Scientist: The surface this minibinder covers on bacterial ribose 5-phosphate isomerase B combines a helical face with neighbouring loops, mixing nonpolar and charged side chains.

The target is: MHKVVALGADHRGYPLKEFLKENLTKLGYRVIDVGTNKPESCDYPDFARAVARKVAGGEAEFGIVIDSAGIGSAIAANKVKGIRAGVCWDITTAEQIRLHNNANVMCLGADVIAPARALEMAKKFLSTRYEPNERYDRRLKKIEDIENLR

The starting binder, 92 residues long, is: MSEEEKEEIKEEVIKLLDKASEIIREQILKSEDGQKEVYVYSFVKFVKEGIEKGMSLEKVAKEIKEELEKIKGIEKFEEIYKILMEIYKLLE

Predicted complex (target, then binder):
Amino acid sequence: MHKVVALGADHRGYPLKEFLKENLTKLGYRVIDVGTNKPESCDYPDFARAVARKVAGGEAEFGIVIDSAGIGSAIAANKVKGIRAGVCWDITTAEQIRLHNNANVMCLGADVIAPARALEMAKKFLSTRYEPNERYDRRLKKIEDIENLR
Amino acid sequence: MSEEEKEEIKEEVIKLLDKASEIIREQILKSEDGQKEVYVYSFVKFVKEGIEKGMSLEKVAKEIKEELEKIKGIEKFEEIYKILMEIYKLLE
């Protein structure tokens, strides 16, 4: 069974977002594309927030946000309650962020990741399940405690 | 040009754009880099979506001409160049 995925990108990530959207759709995922839908300059926090809201609100199970390096998008997405966003740069990090960190948003750098590799990373991220154990659960609880201090 | 003729042209342009996007998609999947290819891919998708949302044929022709200039002479884009040129000739 395929999941609902929110995709977002600023102008630097727009070409990769369009490529991922089509390929993930061909694989049977339902994609919610929050933009951008034009190559013109725009601000990454708008799209990171939009993806994060779709995930936190339950319309999408997972999100993928793309900017030049993925870093700003992760910062912005993590400001939304209930979001665990991380920057991934290879297949190992795309898998680990699910297995060990139970992340619900993956952030990608279009400037540093080849599109074919980004597709394999997206497939890995979306198909990998959290692997519960005492250490991981304990650390995730500490992250929640930090979030709840606000 | 009649509205019926415009619709027939749009249909043919979309068919050619679909052909181009599939060629580029296959190139990207086989590439260790793909950075230039993904920009050309997104251009093709942008124009197709534009036509579906009412972009005028004049605007389409302008976009195609600009992209032709960007990829002219680049060996890996020769097949795409021919397709975009075919589109441009339909619109001139």

Colleague: Every structure and binding effect we discuss is predicted, not measured. Each candidate is built on the best design so far, the reference, and compared with it.

Scientist: Is R25M+Q35F+V38L+S42G an upgrade for the binder?

Colleague: Yes, a predicted upgrade, and it becomes the reference. On helix 1, M25 trades a hydrogen bond to target N23 and a like-charge encounter with target K26 for new packing against target F19 and E22. On helix 2, F35 replaces hydrogen bonds to the target backbone with packing along V112, I113 and A114. Binder L38 additionally reaches target L16, while G42 only grazes target Y14 and P15. Better nonpolar fit may explain the gain, but no single mutation can take credit.

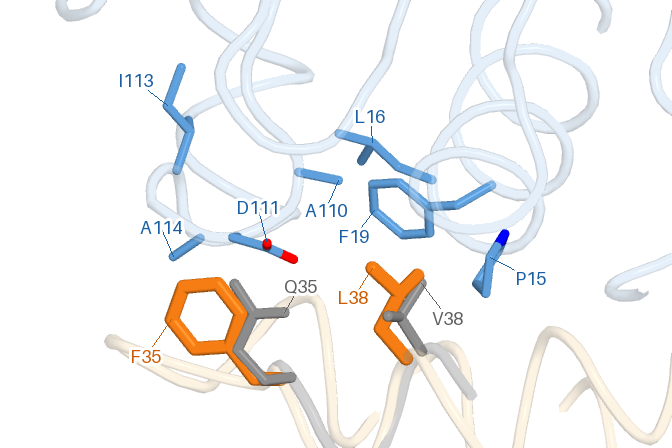
Q35F+V38L, with old side chains gray and new ones orange, beside target residues including L16, F19 and I113 in blue. Dashes in these pictures mark polar contacts in a single prediction; the text counts only contacts that most of the models share.

Scientist: Briefly, how does I28L+S31Q change binding?

Colleague: It sharply erodes predicted binding. Binder L28 meets target F19 and P115 as isoleucine does, and loop position 31 still just brushes target A116. The contacts don't explain the loss.

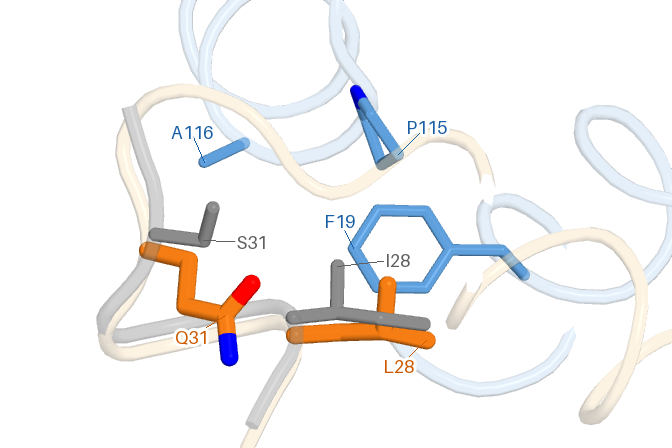
I28L+S31Q beside target F19, P115 and A116.

Scientist: Can you tell me whether Y41N+G42V damages the interface?

Colleague: Yes, binding is expected to suffer badly. Binder Y41 lies against target E18 and F19 and hydrogen-bonds to target E22; the shorter asparagine loses all that. Valine adds contact with target Y14 and P15, but binder M25 loses target E22 and N23, suggesting a shifted fit.

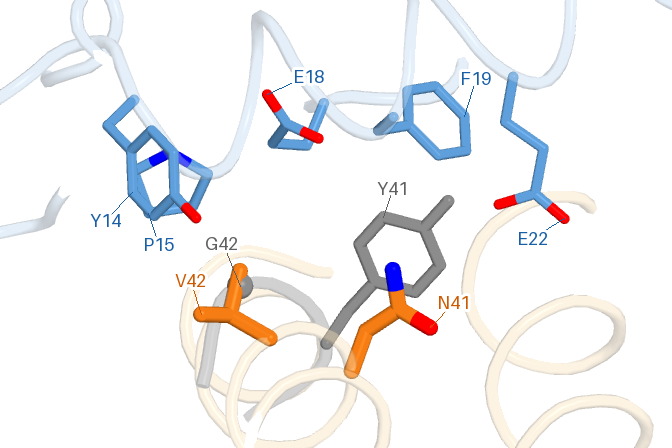
Y41N+G42V beside target Y14, P15, E18, F19 and E22.

Scientist: Is G42R+K53E an upgrade?

Colleague: No, a large predicted downgrade. Binder R42 hydrogen-bonds to target Y14 and meets P15 and E18, but binder Y41 loses its packing against target E18 and F19. Arginine's bulk may prop the helix away. Binder position 53 also loses a faint touch on target N37.

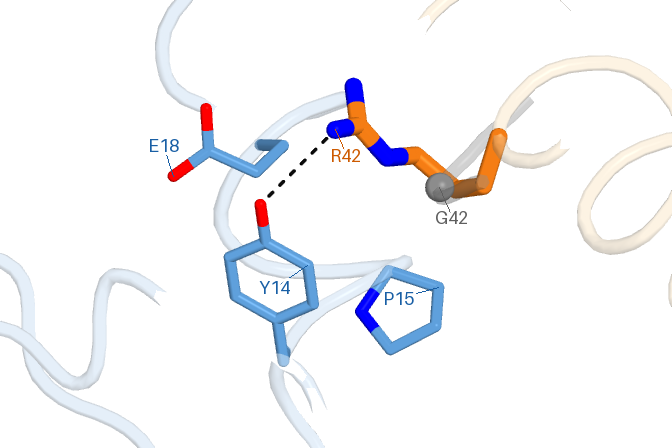
G42R beside target Y14, P15 and E18.

Scientist: What does I28Q+L29V+F46D+E49L do to binding?

Colleague: It severely erodes modelled binding, leaving no reliable bound arrangement. In the reference, binder I28 and L29 cover target F19, and binder F46 rests against target Y14, K38 and P39. Making those side chains polar or smaller plausibly outweighs any relief from removing binder E49's charge near target E18.

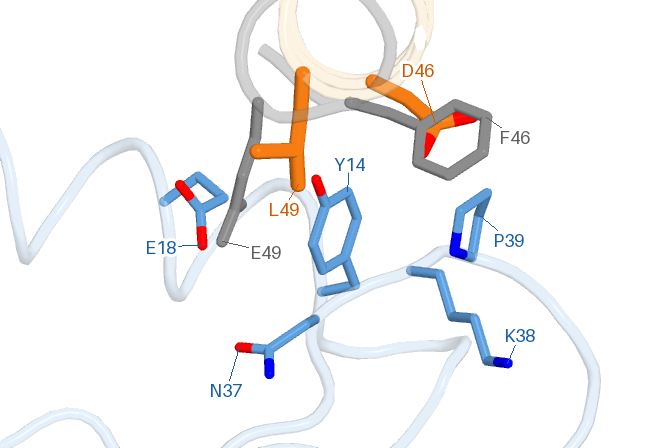
F46D+E49L beside target Y14, E18, K38 and P39.

Scientist: Does F35Y+Y41R harm the interface?

Colleague: Yes, predicted binding suffers greatly, and the binder cannot be placed with confidence. Tyrosine adds a hydroxyl where binder F35 meets the target loop around I113, and arginine replaces a ring against target F19 with a flexible, charged chain. Either could be responsible.

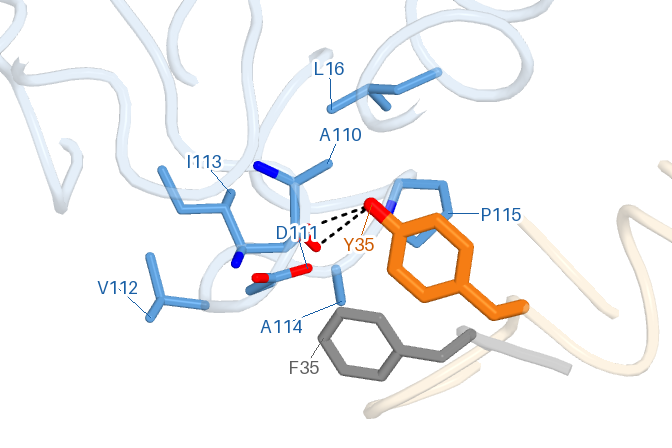
F35Y beside target L16 and the stretch from A110 to P115.

Scientist: Would F35W+E49Y be an upgrade?

Colleague: No, more of a predicted sidegrade, so the reference stays. Binder W35 extends its loop coverage to target A110 and D111. Binder Y49 removes the like charge near target E18 and hydrogen-bonds to target N37, while binder Y41 loses its hydrogen bond to target E22. Gains and losses may cancel.

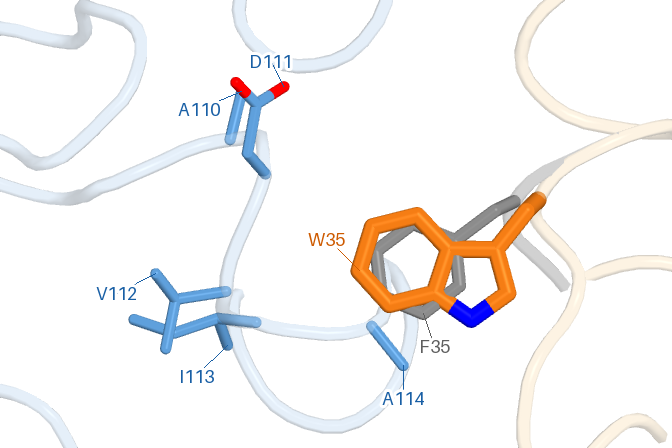
F35W beside the target loop from A110 to A114.

Scientist: How does L29I+S31F+G34L+L38I affect binding?

Colleague: Computed binding falls steeply, with no dependable placement. The isoleucines branch closer to the backbone than the leucines touching target F19, which may spoil that fit. The other mutations add bulk to a binder loop that only skims target P115 and A116, possibly crowding it.

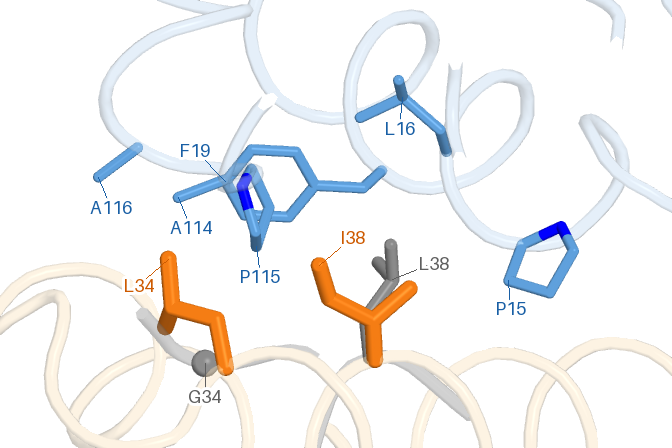
L38I+G34L, laid onto the reference's pose, beside target L16, F19 and P115.

Scientist: Can you say whether F35L+Y41W+F46M+E49D damages the interface?

Colleague: Yes, binding is predicted to suffer heavily. Binder L35 only grazes the loop that phenylalanine covers, and M46 keeps target P39 but loses Y14 and K38. Binder W41 still covers target E18 and F19, while D49 makes no lasting contact. Losing the rings at 35 and 46 is a plausible cause.

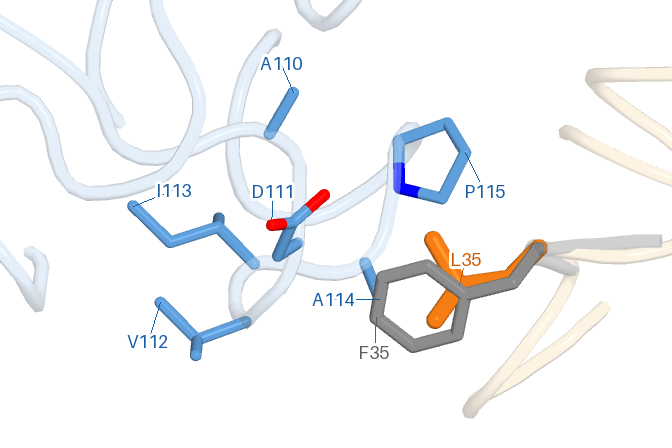
F35L beside target residues A110 through P115.

Scientist: Is M25I+L29A+L38A+K45R an upgrade?

Colleague: No, a major computed downgrade, without a trustworthy pose. Binder M25, L29 and L38 all meet target F19 in the reference, so the alanines probably strip away nonpolar cover. Arginine keeps the charge that binder K45 pairs with target E22, but whether that salt bridge survives is unknown.

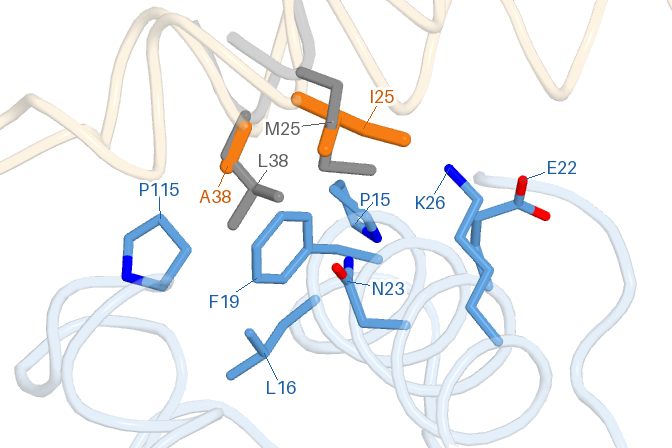
L38A+M25I beside target P15, L16, F19 and N23.

Scientist: How does E32S+G42S change binding?

Colleague: It strongly erodes predicted binding. Binder loop position 32 still just brushes target A114. The restored serine at 42 presses against target P15, while binder K45 loses packing with target E18, and binder F46 with target Y14. Even a small side chain may hinder close approach here, though E32S could contribute.

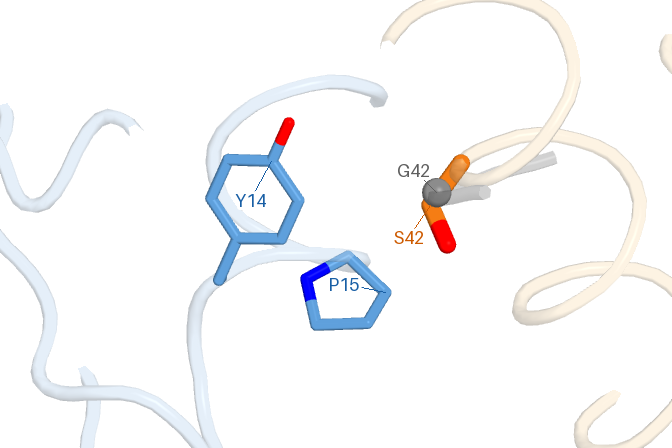
G42S beside target Y14 and P15.

Scientist: Does E49N+I80V damage the interface?

Colleague: No, it is expected to benefit binding, and this candidate becomes the reference. Binder E49 puts a negative charge near target E18, whereas neutral asparagine hydrogen-bonds to it. That seems the likelier cause, since position 80 on helix 4 has no stable target contact before or after, but the mutations aren't separated.

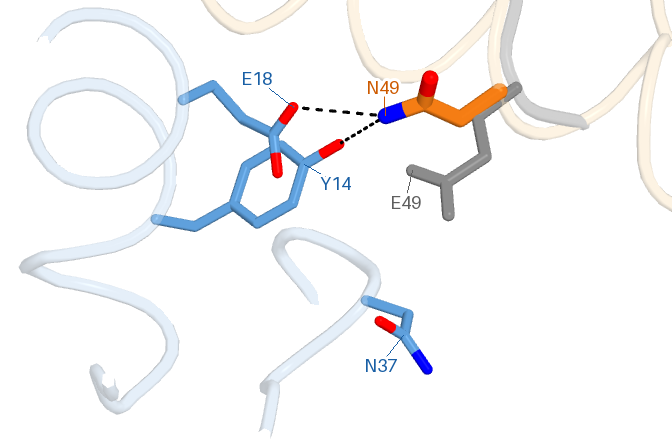
E49N beside target Y14, E18 and N37.

Scientist: Does E22A+I28Y+L29E+Y41Q count as an upgrade?

Colleague: No, a steep predicted downgrade, with the binder's position unresolved. Binder I28, L29 and Y41 surround target F19 in the reference; a bulkier ring, a charge and an amide probably suit that nonpolar patch poorly. Alanine also removes binder E22's salt bridge to target K26.

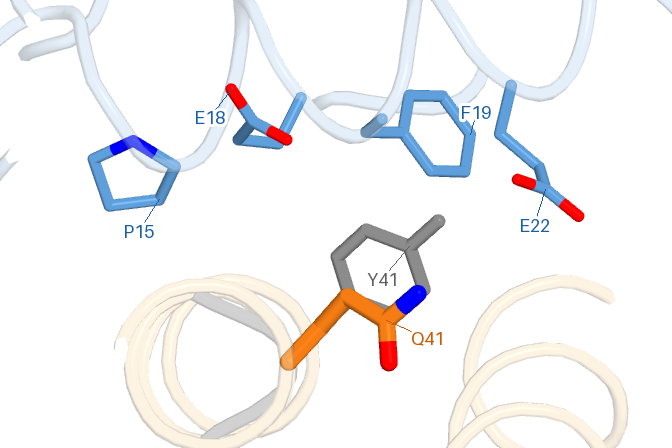
Y41Q, laid onto the reference's pose, beside target E18, F19 and E22.

Scientist: What happens to binding with E11K+E22A+K53Q+E92Q?

Colleague: Predicted binding stays about as it is, and the reference stands. Removing binder E22 loses both attraction to target K26 and repulsion from the target's own E22, which may balance. Binder position 53 gives up only a glancing contact with target N37, and binder positions 11 and 92 have no persistent contact either way.

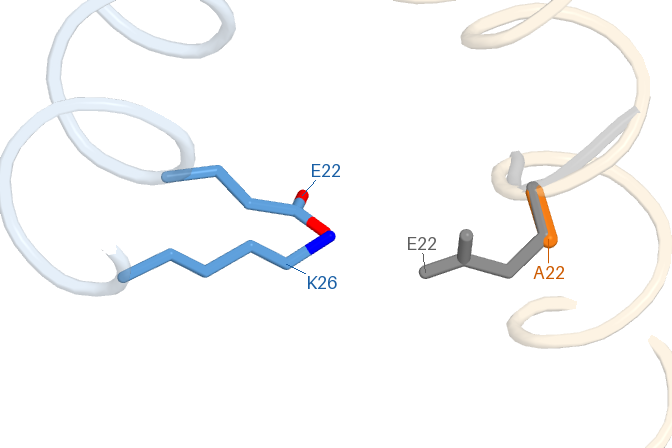
Binder mutation E22A beside target E22 and K26.

Scientist: Would E22P+M25F+F35L+L38Y hurt the interface?

Colleague: Yes, modelled binding suffers severely, and no convincing pose emerges. Proline may disturb helix 1, rings at binder positions 25 and 38 may crowd target F19, and leucine may cover the target loop around I113 less well. Their shares are unclear.

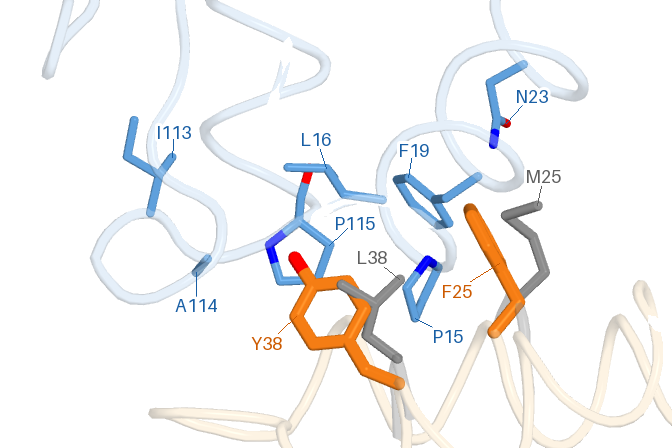
L38Y+M25F beside target L16, F19, N23 and P115.

Scientist: Is L29I+E32L+D33S+Y41M an upgrade?

Colleague: No, a large downgrade in the predictions. Binder I29 only skims target F19, where leucine sits against it, and binder M41 keeps F19 but loses target E18. Binder loop positions 32 and 33 remain marginal contacts near target A114. Thinner packing on the target helix may explain the drop.

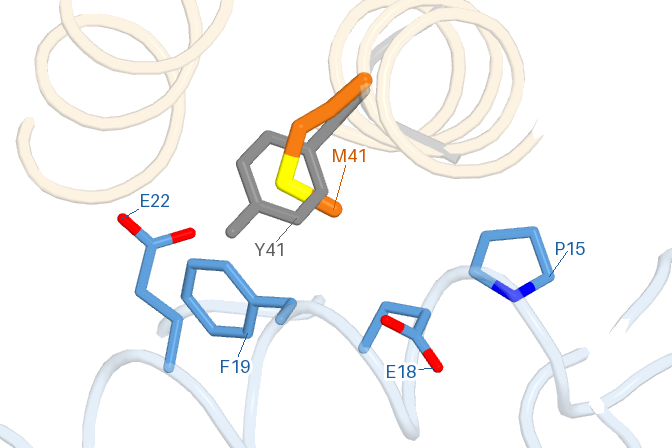
Y41M beside target P15, E18, F19 and E22.

Scientist: Which design comes out best overall?

Colleague: The one carrying R25M+Q35F+V38L+S42G and E49N+I80V. It is predicted to bind better than the start, with a confidently modelled interface.

Its sequence is: MSEEEKEEIKEEVIKLLDKASEIIMEQILKSEDGFKELYVYGFVKFVKNGIEKGMSLEKVAKEIKEELEKIKGIEKFEEVYKILMEIYKLLE

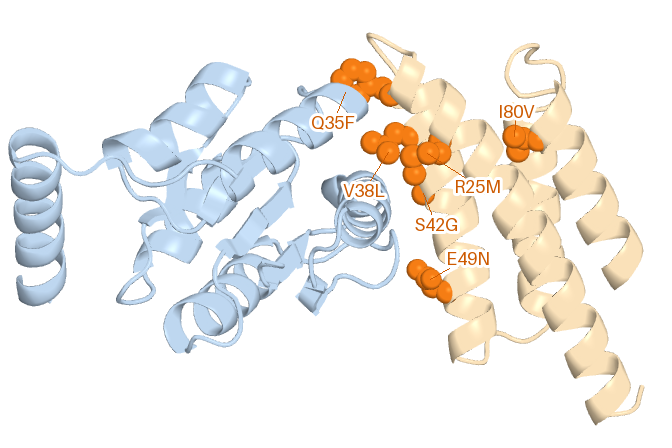
The whole final complex, with the target pale blue, the binder pale orange and side chains that differ from the start as orange spheres.

Scientist: So what does this target want from a binder?

Colleague: The predictions favor a fitted nonpolar cover over target F19 and nearby P15, L16 and P115, supplied by binder M25, I28, L29 and L38. They favor aromatic rings at binder position 35 against the target's I113 loop, at 41 against target E18 and F19, and at 46 against target Y14 and P39. Glycine appears to suit binder position 42, probably by allowing close approach. For the target's acidic residues, they favor binder K45 pairing with E22 and a neutral hydrogen-bond donor, binder N49, facing E18.

Because the mutations come in groups, these preferences are inferences. The predictions argue against adding a side chain at binder position 42, removing those rings, or shrinking, rebranching or charging the side chains around target F19.